# Fitting a helical minibinder to a WYL domain

A protein surface built from β-strands poses an awkward chemical problem. Greasy side chains lie beside charged ones and exposed backbone groups, and a binder must cover the former without leaving the latter stripped of water and unpaired.

Our target is a WYL domain-containing protein from Bacillaceae, and our 93-residue minibinder meets it with helices 3 and 4. All structures and binding effects here come from computation, not from experiment.

Target sequence: MNSTFKCCLEQQTPVEIIYLAANGHITQRTILIKGINGHTVRARCLLRNQERTFKLNHILAARMVKGRRTESA

Starting binder: MSEEEKELLEELKELAKEAKKAAKKGSKEAKEFAEALEELVDVAEKWSKKKKLKGKGLKLFKEFLSMGKQFMKNPDKSADLFRQAVKNVKKLL

The predicted pose of the binder on its target:
């Protein structure tokens, strides 16, 4: 998981996460990682264009959003 | 066992059954999603036997049910994320 976040930080590639919030809700978010500090990830939530801090141990799943369009236009 | 607990387990089992049926004609990802849902049912049943499928635990698995229903609509995009999430919730058991 940390290698995925490190890669996404270096490449400025969005990452999809499933996050367990403190209130018990599970959310799916697409974030752009801005920093990784100890046990947290500082990132911009792309839907709301807001910066948030996520606890690494509360991230249940993560996947790099690759440019899957092979596309060419 | 509470009525909410019974309803949750039944809904999870029905969703897993639907996913398995869809996976017979589906992609590898659809099969992986169905397998992850079956695993989620197994974990929920274990939590029920340990008297953990109540309070925050019940809420957690209700959230997983809701997420599973959303991912069922496009398992090809969602199977990897869902499988990871189920694996990590097992660690809480």
């Amino acid at each position: 998981m940390n290698s995925t976040f490190k890669c996404c930080l270096e490449q400025q590639t969005p990452v999809e996460i499933i996050y367990l919030a403190a209130n018990g809700h599970i959310t799916q978010r697409t974030i752009l990682i801005k920093g990784i500090n100890g046990h947290t990830v500082r990132a911009r939530c792309l839907l709301r264009n807001q910066e948030r801090t996520f606890k690494l141990n509360h991230i249940l799943a993560a996947r790099m959003v690759k440019g899957r369009r092979t596309e060419s236009a | 066992m509470s009525e909410e607990e019974k309803e949750l387990l039944e809904e999870l089992k029905e969703l897993a059954k639907e996913a398995k049926k869809a996976a017979k004609k589906g992609s590898k990802e659809a099969k992986e999603f169905a397998e992850a849902l079956e695993e989620l049912v197994d974990v929920a049943e274990k939590w029920s036997k340990k008297k953990k499928l109540k309070g925050k635990g019940l809420k957690l698995f209700k959230e997983f049910l809701s997420m599973g229903k959303q991912f069922m609509k496009n398992p090809d995009k969602s199977a990897d994320l869902f499988r990871q999430a189920v694996k990590n919730v097992k660690k809480l058991l």

Each step alters the incumbent, the best design so far. Changes are always in the binder, and target residues are labelled as such.

## 1. Leu60, Gln84 and Asn88

Problem: Binder Leu60 rests on target Ile26, while Gln84 and Asn88 hydrogen-bond to the backbone of target Ala62 and Leu60, respectively. What do L60R, Q84Y and N88V do?

Solution: The calculation strongly disfavors them and finds no reliable pose. Losing both amides may cost backbone bonds, but the three effects cannot be separated.

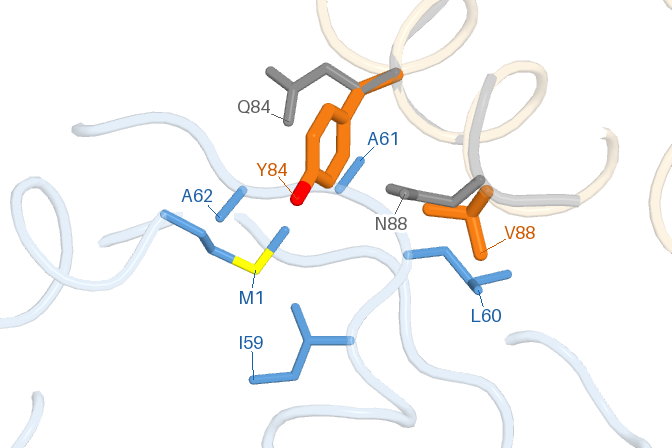
Q84Y and N88V overlaid on the earlier pose near target Leu60, Ala61 and Ala62, with old side chains gray, new ones orange and target residues blue. Each close-up shows one of several predicted models, with close polar atoms joined by dashes; the discussion ignores those that don't recur across predictions.

## 2. Glu63, Asp80 and Leu81

Problem: Glu63 hydrogen-bonds to target His25 and the Ile26 backbone. Asp80 grazes target Arg63, and Leu81 covers target Glu16 and Ala61 through Arg63. How do E63M, D80A and L81T fare?

Solution: Predicted affinity falls sharply, and the placement becomes uncertain. Methionine cannot replace glutamate's hydrogen bonding, and threonine may be too short for leucine's patch.

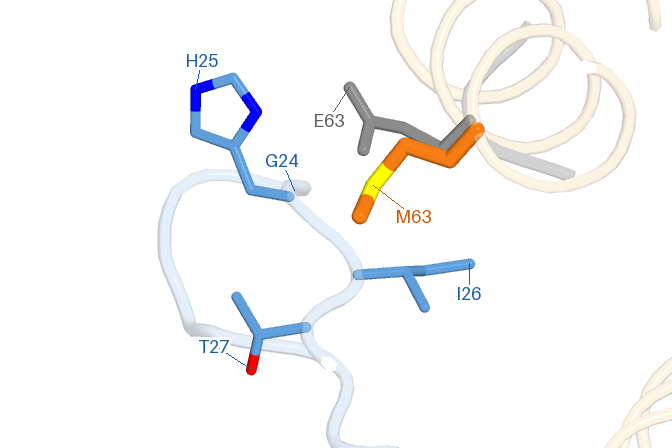
E63M overlaid on the earlier pose beside target His25 and Ile26.

## 3. Lys77, Asp80 and Asn88

Problem: Lys77's backbone bonds to target Arg63, which Asp80 brushes, and Asn88 bonds to the target Leu60 backbone. What follows from K77R, D80E and N88D?

Solution: The modelled interaction gets weaker. Arg77 and Glu80 behave like their predecessors, but Asp88 touches target Leu60 without the hydrogen bond. Aspartate lacks asparagine's donor group, making it the likeliest cause.

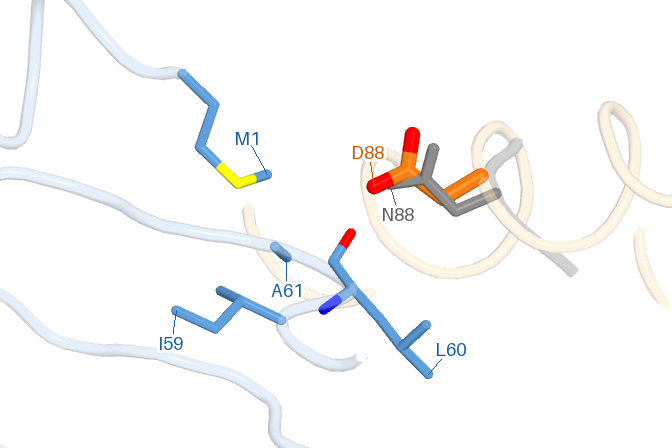
N88D beside target Ile59, Leu60 and Ala61.

## 4. Phe71, Lys77 and Ser78

Problem: Phe71 lies against target Ile18 and Gln28, Lys77 bonds to target Arg63, and Ser78 skims that arginine. What about F71N, K77Y and S78E?

Solution: This variant is less likely to bind, by the model. Asn71 makes no lasting contact, Tyr77 loses the bond, and Glu78 puts negative charge near target Glu16. Binder Lys56 reaches target Ala22 and Asn23, but Glu63 loses its bond to the target Ile26 backbone. Any of these setbacks could contribute.

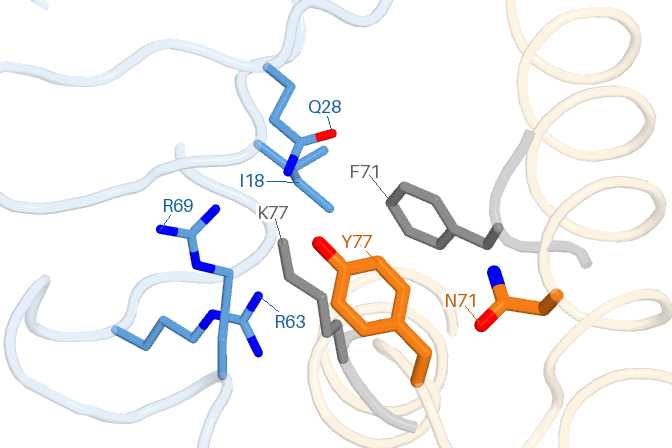
K77Y and F71N with target Ile18, Gln28 and Arg63.

## 5. Glu63, Leu81 and Val89

Problem: Glu63 engages target His25 and Ile26, Leu81 covers the patch around target Ala61, and Val89 has no stable contact. What happens with E63S, L81M and V89L?

Solution: Predicted affinity rises, and this becomes the incumbent. Ser63 gives up target His25 but keeps the Ile26 backbone bond. Met81 retains leucine's partners and adds target Ile17 and Ile18, while Leu89 stays unengaged. Methionine's flexible reach is a plausible explanation, though it is not tested alone.

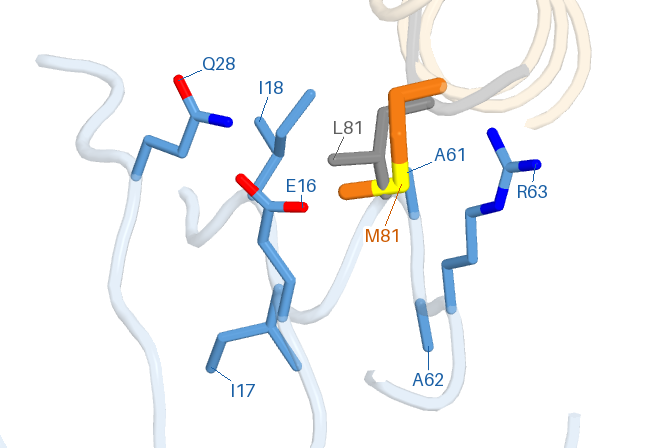
L81M among target Glu16, Ile17, Ile18 and Ala61 through Arg63.

## 6. Glu11, Phe33 and Gly57

Problem: These residues, in helices 1, 2 and 3, make no consistent contact with the target. Do E11K, F33H and G57Y matter?

Solution: Predicted affinity is essentially unchanged, so the incumbent stays. The replacements find no partners either, which probably explains the indifference, although binder Leu60 slips off target Ile26.

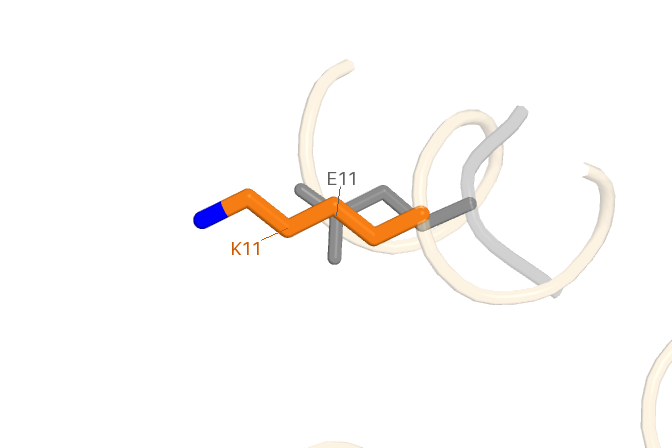
E11K, with no target residue close enough to draw.

## 7. Lys59, Leu60 and Phe71

Problem: Lys59 now only brushes target Asn23 and Gly24. Binder Leu60 touches target Ile26, and Phe71 meets target Ile18 and Gln28. What comes of K59R, L60E and F71Y?

Solution: The modelled interaction holds about level, and the changes are dropped. Arg59 bonds to the target Asn23 backbone, Glu60 shifts to target Leu20 and Gly24, and Tyr71 adds a bond to target Gln28. New hydrogen bonds may only repay the cost of displacing water.

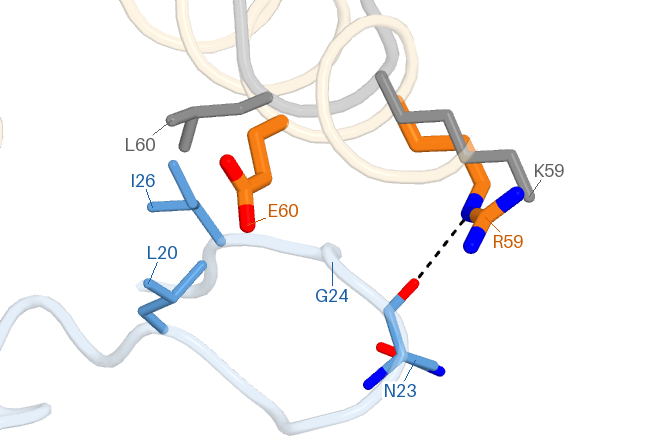
L60E and K59R near target Leu20, Asn23, Gly24 and Ile26.

## 8. Asp80, Gln84 and Ala85

Problem: Asp80 grazes target Arg63, Gln84 touches target Ala61 and bonds to the Ala62 backbone, and Ala85 sits on target Ile18. How do D80G, Q84R and A85T perform?

Solution: The modelled interaction gets much weaker. Gly80 has no contact, Arg84 loses the bond, and Thr85 adds target Leu60. Meanwhile Phe64 leaves target Leu60 and Phe71 leaves target Ile18. Threonine may wedge the surfaces apart, and glycine may loosen helix 4.

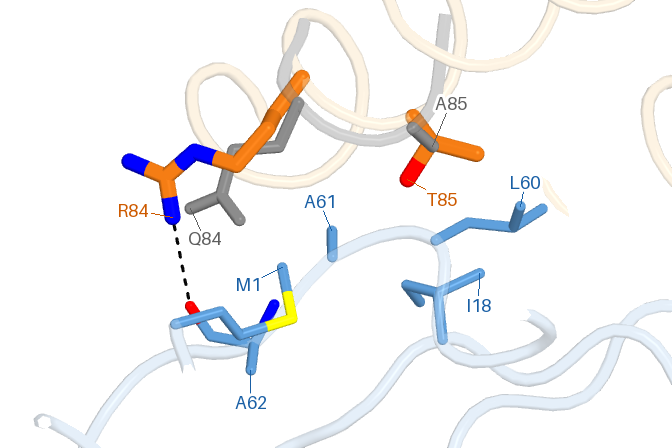
Q84R and A85T facing target Ile18, Leu60, Ala61 and Ala62.

## 9. Met67, Met81 and Ala85

Problem: All three touch target Ile18, with Met67 also on target Ile26 and Met81 spanning its broad patch. What do M67L, M81A and A85S bring?

Solution: By the model, binding becomes far less likely, with no trustworthy pose. Alanine probably leaves a gap at 81, and serine brings a hydroxyl to a greasy spot. Leu67's own effect is unknown.

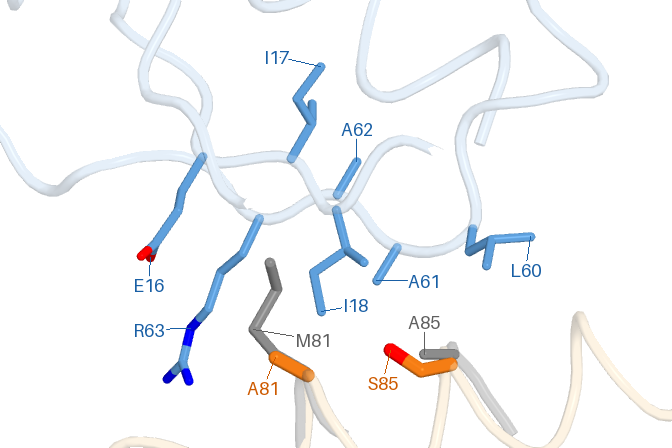
M81A and A85S overlaid on the earlier pose near target Ile18, Ala61 and Arg63.

## 10. Leu60, Asp80 and Met81

Problem: Binder Leu60 contacts target Ile26, while Asp80 and Met81 border target Arg63. What is the effect of L60A, D80N and M81R?

Solution: Predicted affinity drops steeply, and no convincing complex emerges. Arg81 might pair with target Glu16, but it would also bring charge against target Ile18 and Arg63. Shortening residue 60 could add to the damage.

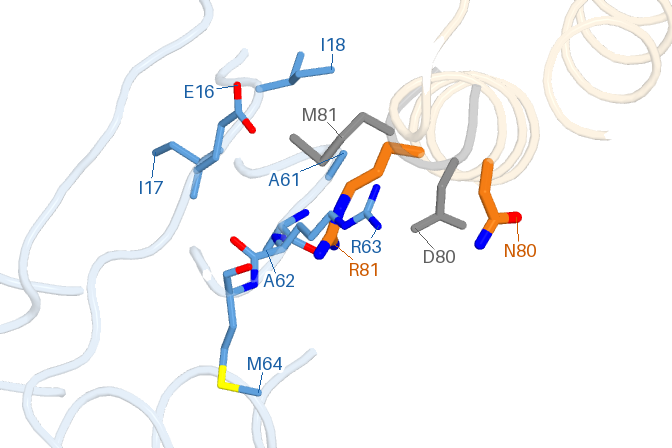
M81R and D80N overlaid on the earlier pose near target Glu16, Ile18 and Arg63.

## 11. Phe64

Problem: Phe64 in helix 3 packs against target Ile26 and Leu60. How does the larger ring of F64W fare?

Solution: The calculation disfavors it. Trp64 keeps target Ile26 but loses target Leu60, which Ala85 now touches. The bulkier indole seems to fit this hydrophobic space less well.

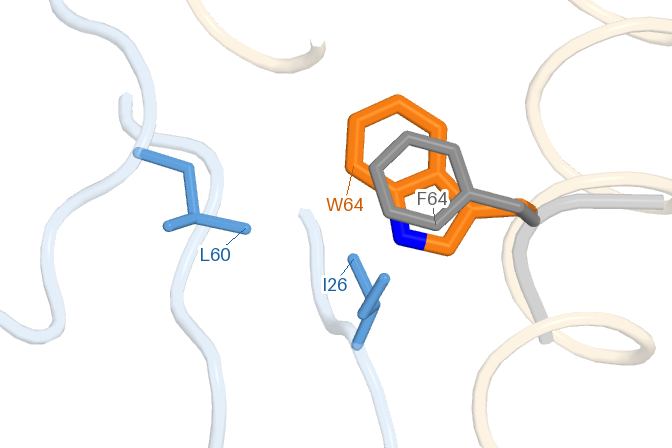
F64W beside target Ile26 and Leu60.

## 12. Met81

Problem: Met81 stretches across target Glu16 through Ile18 and Ala61 through Arg63. What does M81D do by itself?

Solution: The modelled interaction weakens greatly, and the pose is no longer dependable. Although target Arg63 offers an opposite charge, short aspartate probably cannot cover the nonpolar surface and may repel target Glu16.

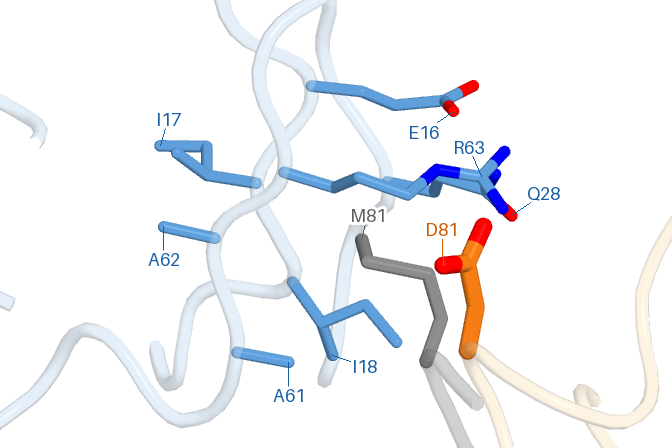
M81D amid target Glu16, Ile18, Ala61 and Arg63.

## 13. Phe71, Ala85 and Leu92

Problem: Phe71 contacts target Ile18 and Gln28, Ala85 contacts target Ile18, and Leu92 skims target Leu20, Asn57 and Leu60. Where do F71N, A85L and L92I lead?

Solution: The trio is heavily disfavored by the calculation, which yields no clear pose. Leucine may overfill alanine's space, but Asn71 also appeared in the weaker design of step 4, so the blame remains open.

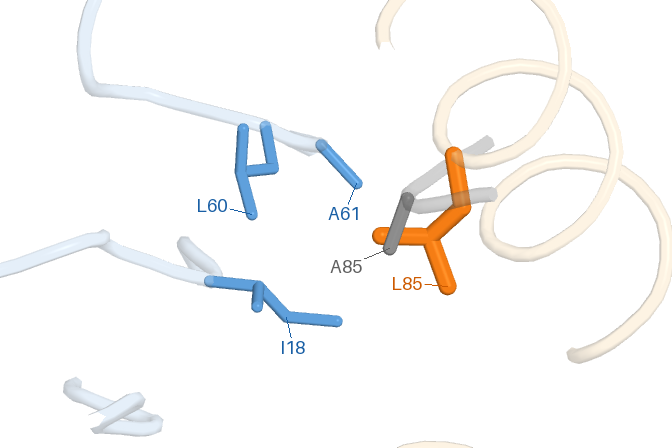
A85L near target Ile18, Leu60 and Ala61.

## 14. Phe64

Problem: Phe64's ring lies on target Ile26 and Leu60. What happens with F64R?

Solution: Predicted affinity plunges, leaving no credible placement. These target side chains offer nothing to pair with arginine's charge. Together with step 11, this suggests that both size and hydrophobicity matter here.

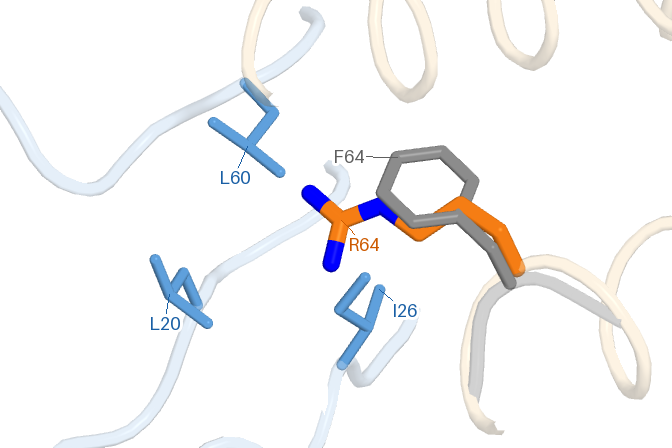
F64R overlaid on the earlier pose near target Leu20, Ile26 and Leu60.

## 15. Met67

Problem: Met67 bridges target Ile18 and Ile26. How does the branched side chain of M67I compare?

Solution: The modelled interaction gets stronger, giving a new incumbent. Ile67 keeps both partners. Binder Leu60 gains target Leu20 and a backbone-to-backbone bond with target Gly24, and Lys56 reaches target Asn23, although Phe64 lets go of target Leu60. The more compact residue may let helix 3 settle closer to that loop and strand.

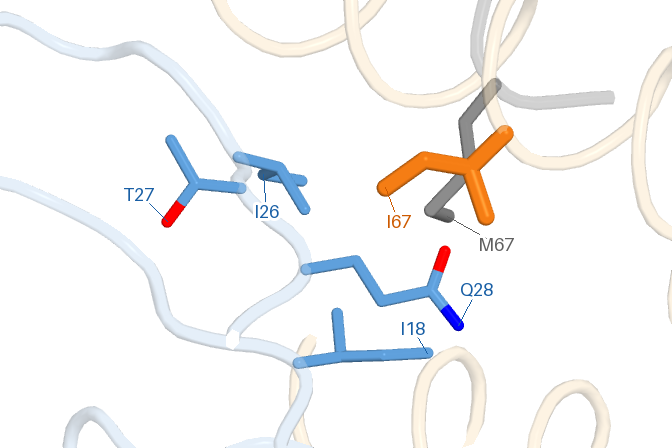
M67I beside target Ile18, Ile26, Thr27 and Gln28.

## 16. Leu60, Phe71 and Ser78

Problem: Binder Leu60 touches target Leu20 and Ile26 and bonds to target Gly24. Phe71 covers target Ile18 and Gln28, and Ser78 grazes target Arg63. What results from L60K, F71H and S78Y?

Solution: The calculation favors this set, and it is carried forward. Lys60 preserves leucine's contacts, presumably through its hydrocarbon stem and unchanged backbone. His71 trades packing for a hydrogen bond to target Gln28, while Tyr78 only brushes target Glu16 and Gln28. Lys77 now leans on target Arg63 despite their like charges. The contacts do not single out a cause.

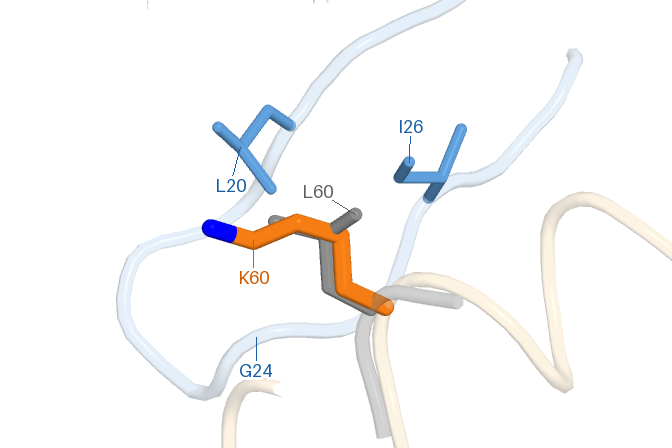
L60K with target Leu20, Gly24 and Ile26.

## 17. Ile67

Problem: Ile67 now nestles against target Ile18, Ile26 and Thr27. What does the aromatic ring of I67F do there?

Solution: The design becomes far less likely to bind, by the model, and its pose is unresolved. Both residues are hydrophobic, so shape is the probable issue: a rigid ring may not fit where methionine and isoleucine do.

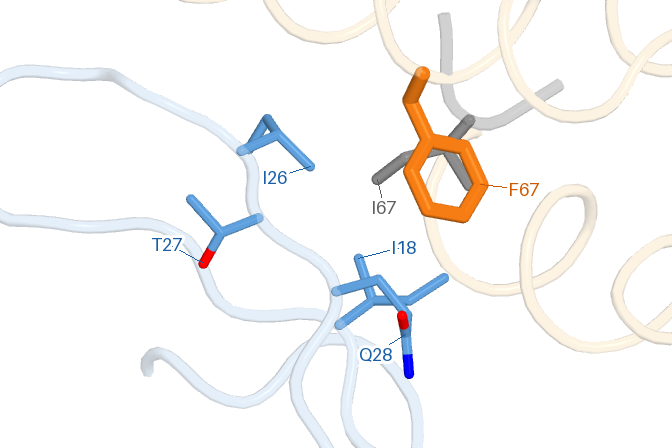
I67F near target Ile18, Ile26, Thr27 and Gln28.

## 18. Gln84

Problem: Gln84 rests on target Ala61 and bonds to the Ala62 backbone. What does Q84L make of this position?

Solution: Predicted affinity hardly moves, and the incumbent stands. Leu84 keeps target Ala61 without the hydrogen bond. That bond appears dispensable, so its loss alone probably does not explain steps 1 and 8.

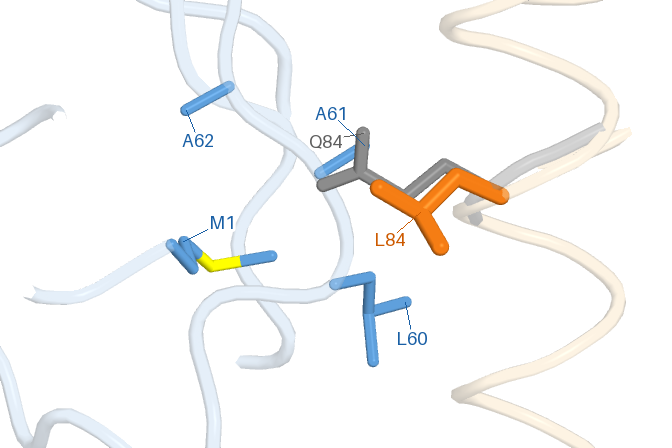
Q84L beside target Leu60, Ala61 and Ala62.

## What this target wants

The best design comes from step 16 and carries L60K, E63S, M67I, F71H, S78Y, L81M and V89L. The calculation strongly favors it over the start and places it confidently on the target.

Final binder: MSEEEKELLEELKELAKEAKKAAKKGSKEAKEFAEALEELVDVAEKWSKKKKLKGKGLKKFKSFLSIGKQHMKNPDKYADMFRQAVKNLKKLL

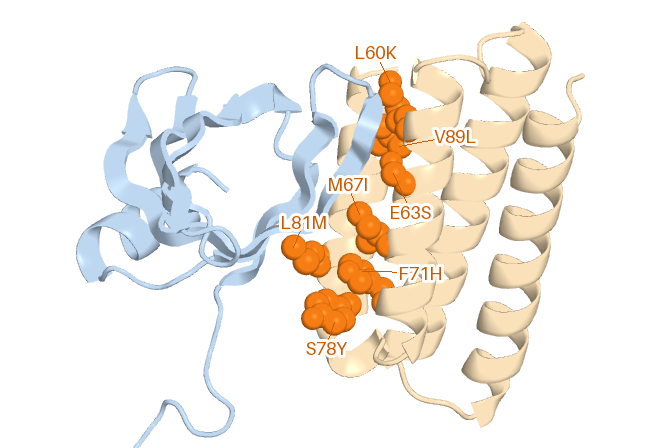
The final complex, with the target pale blue, the binder pale orange and side chains that differ from the start shown as orange spheres.

The predictions favor closely fitted hydrophobic residues over target Ile18, Ile26 and Leu60. Single changes give the firmest evidence: phenylalanine over tryptophan or arginine at binder position 64, isoleucine over methionine or phenylalanine at 67, and methionine over aspartate at 81. Grouped changes also point to a small alanine at 85, and Leu89 joins this patch in the final model.

Around that core, the favored design bonds to the target backbone: Lys56 to Ala22, Lys60 to Gly24, Ser63 to Ile26 and Asn88 to Leu60. His71 bonds to target Gln28, and Lys77's backbone to target Arg63. Position 60 can carry a charge on a long side chain, and 84 accepts glutamine or leucine.

The predictions argue against charge at 64 or 81 and extra bulk at 64 or 67. More tentatively, they discourage shortening 81, enlarging 85, removing the hydrogen-bond donor at 88, or placing an acid beside target Glu16.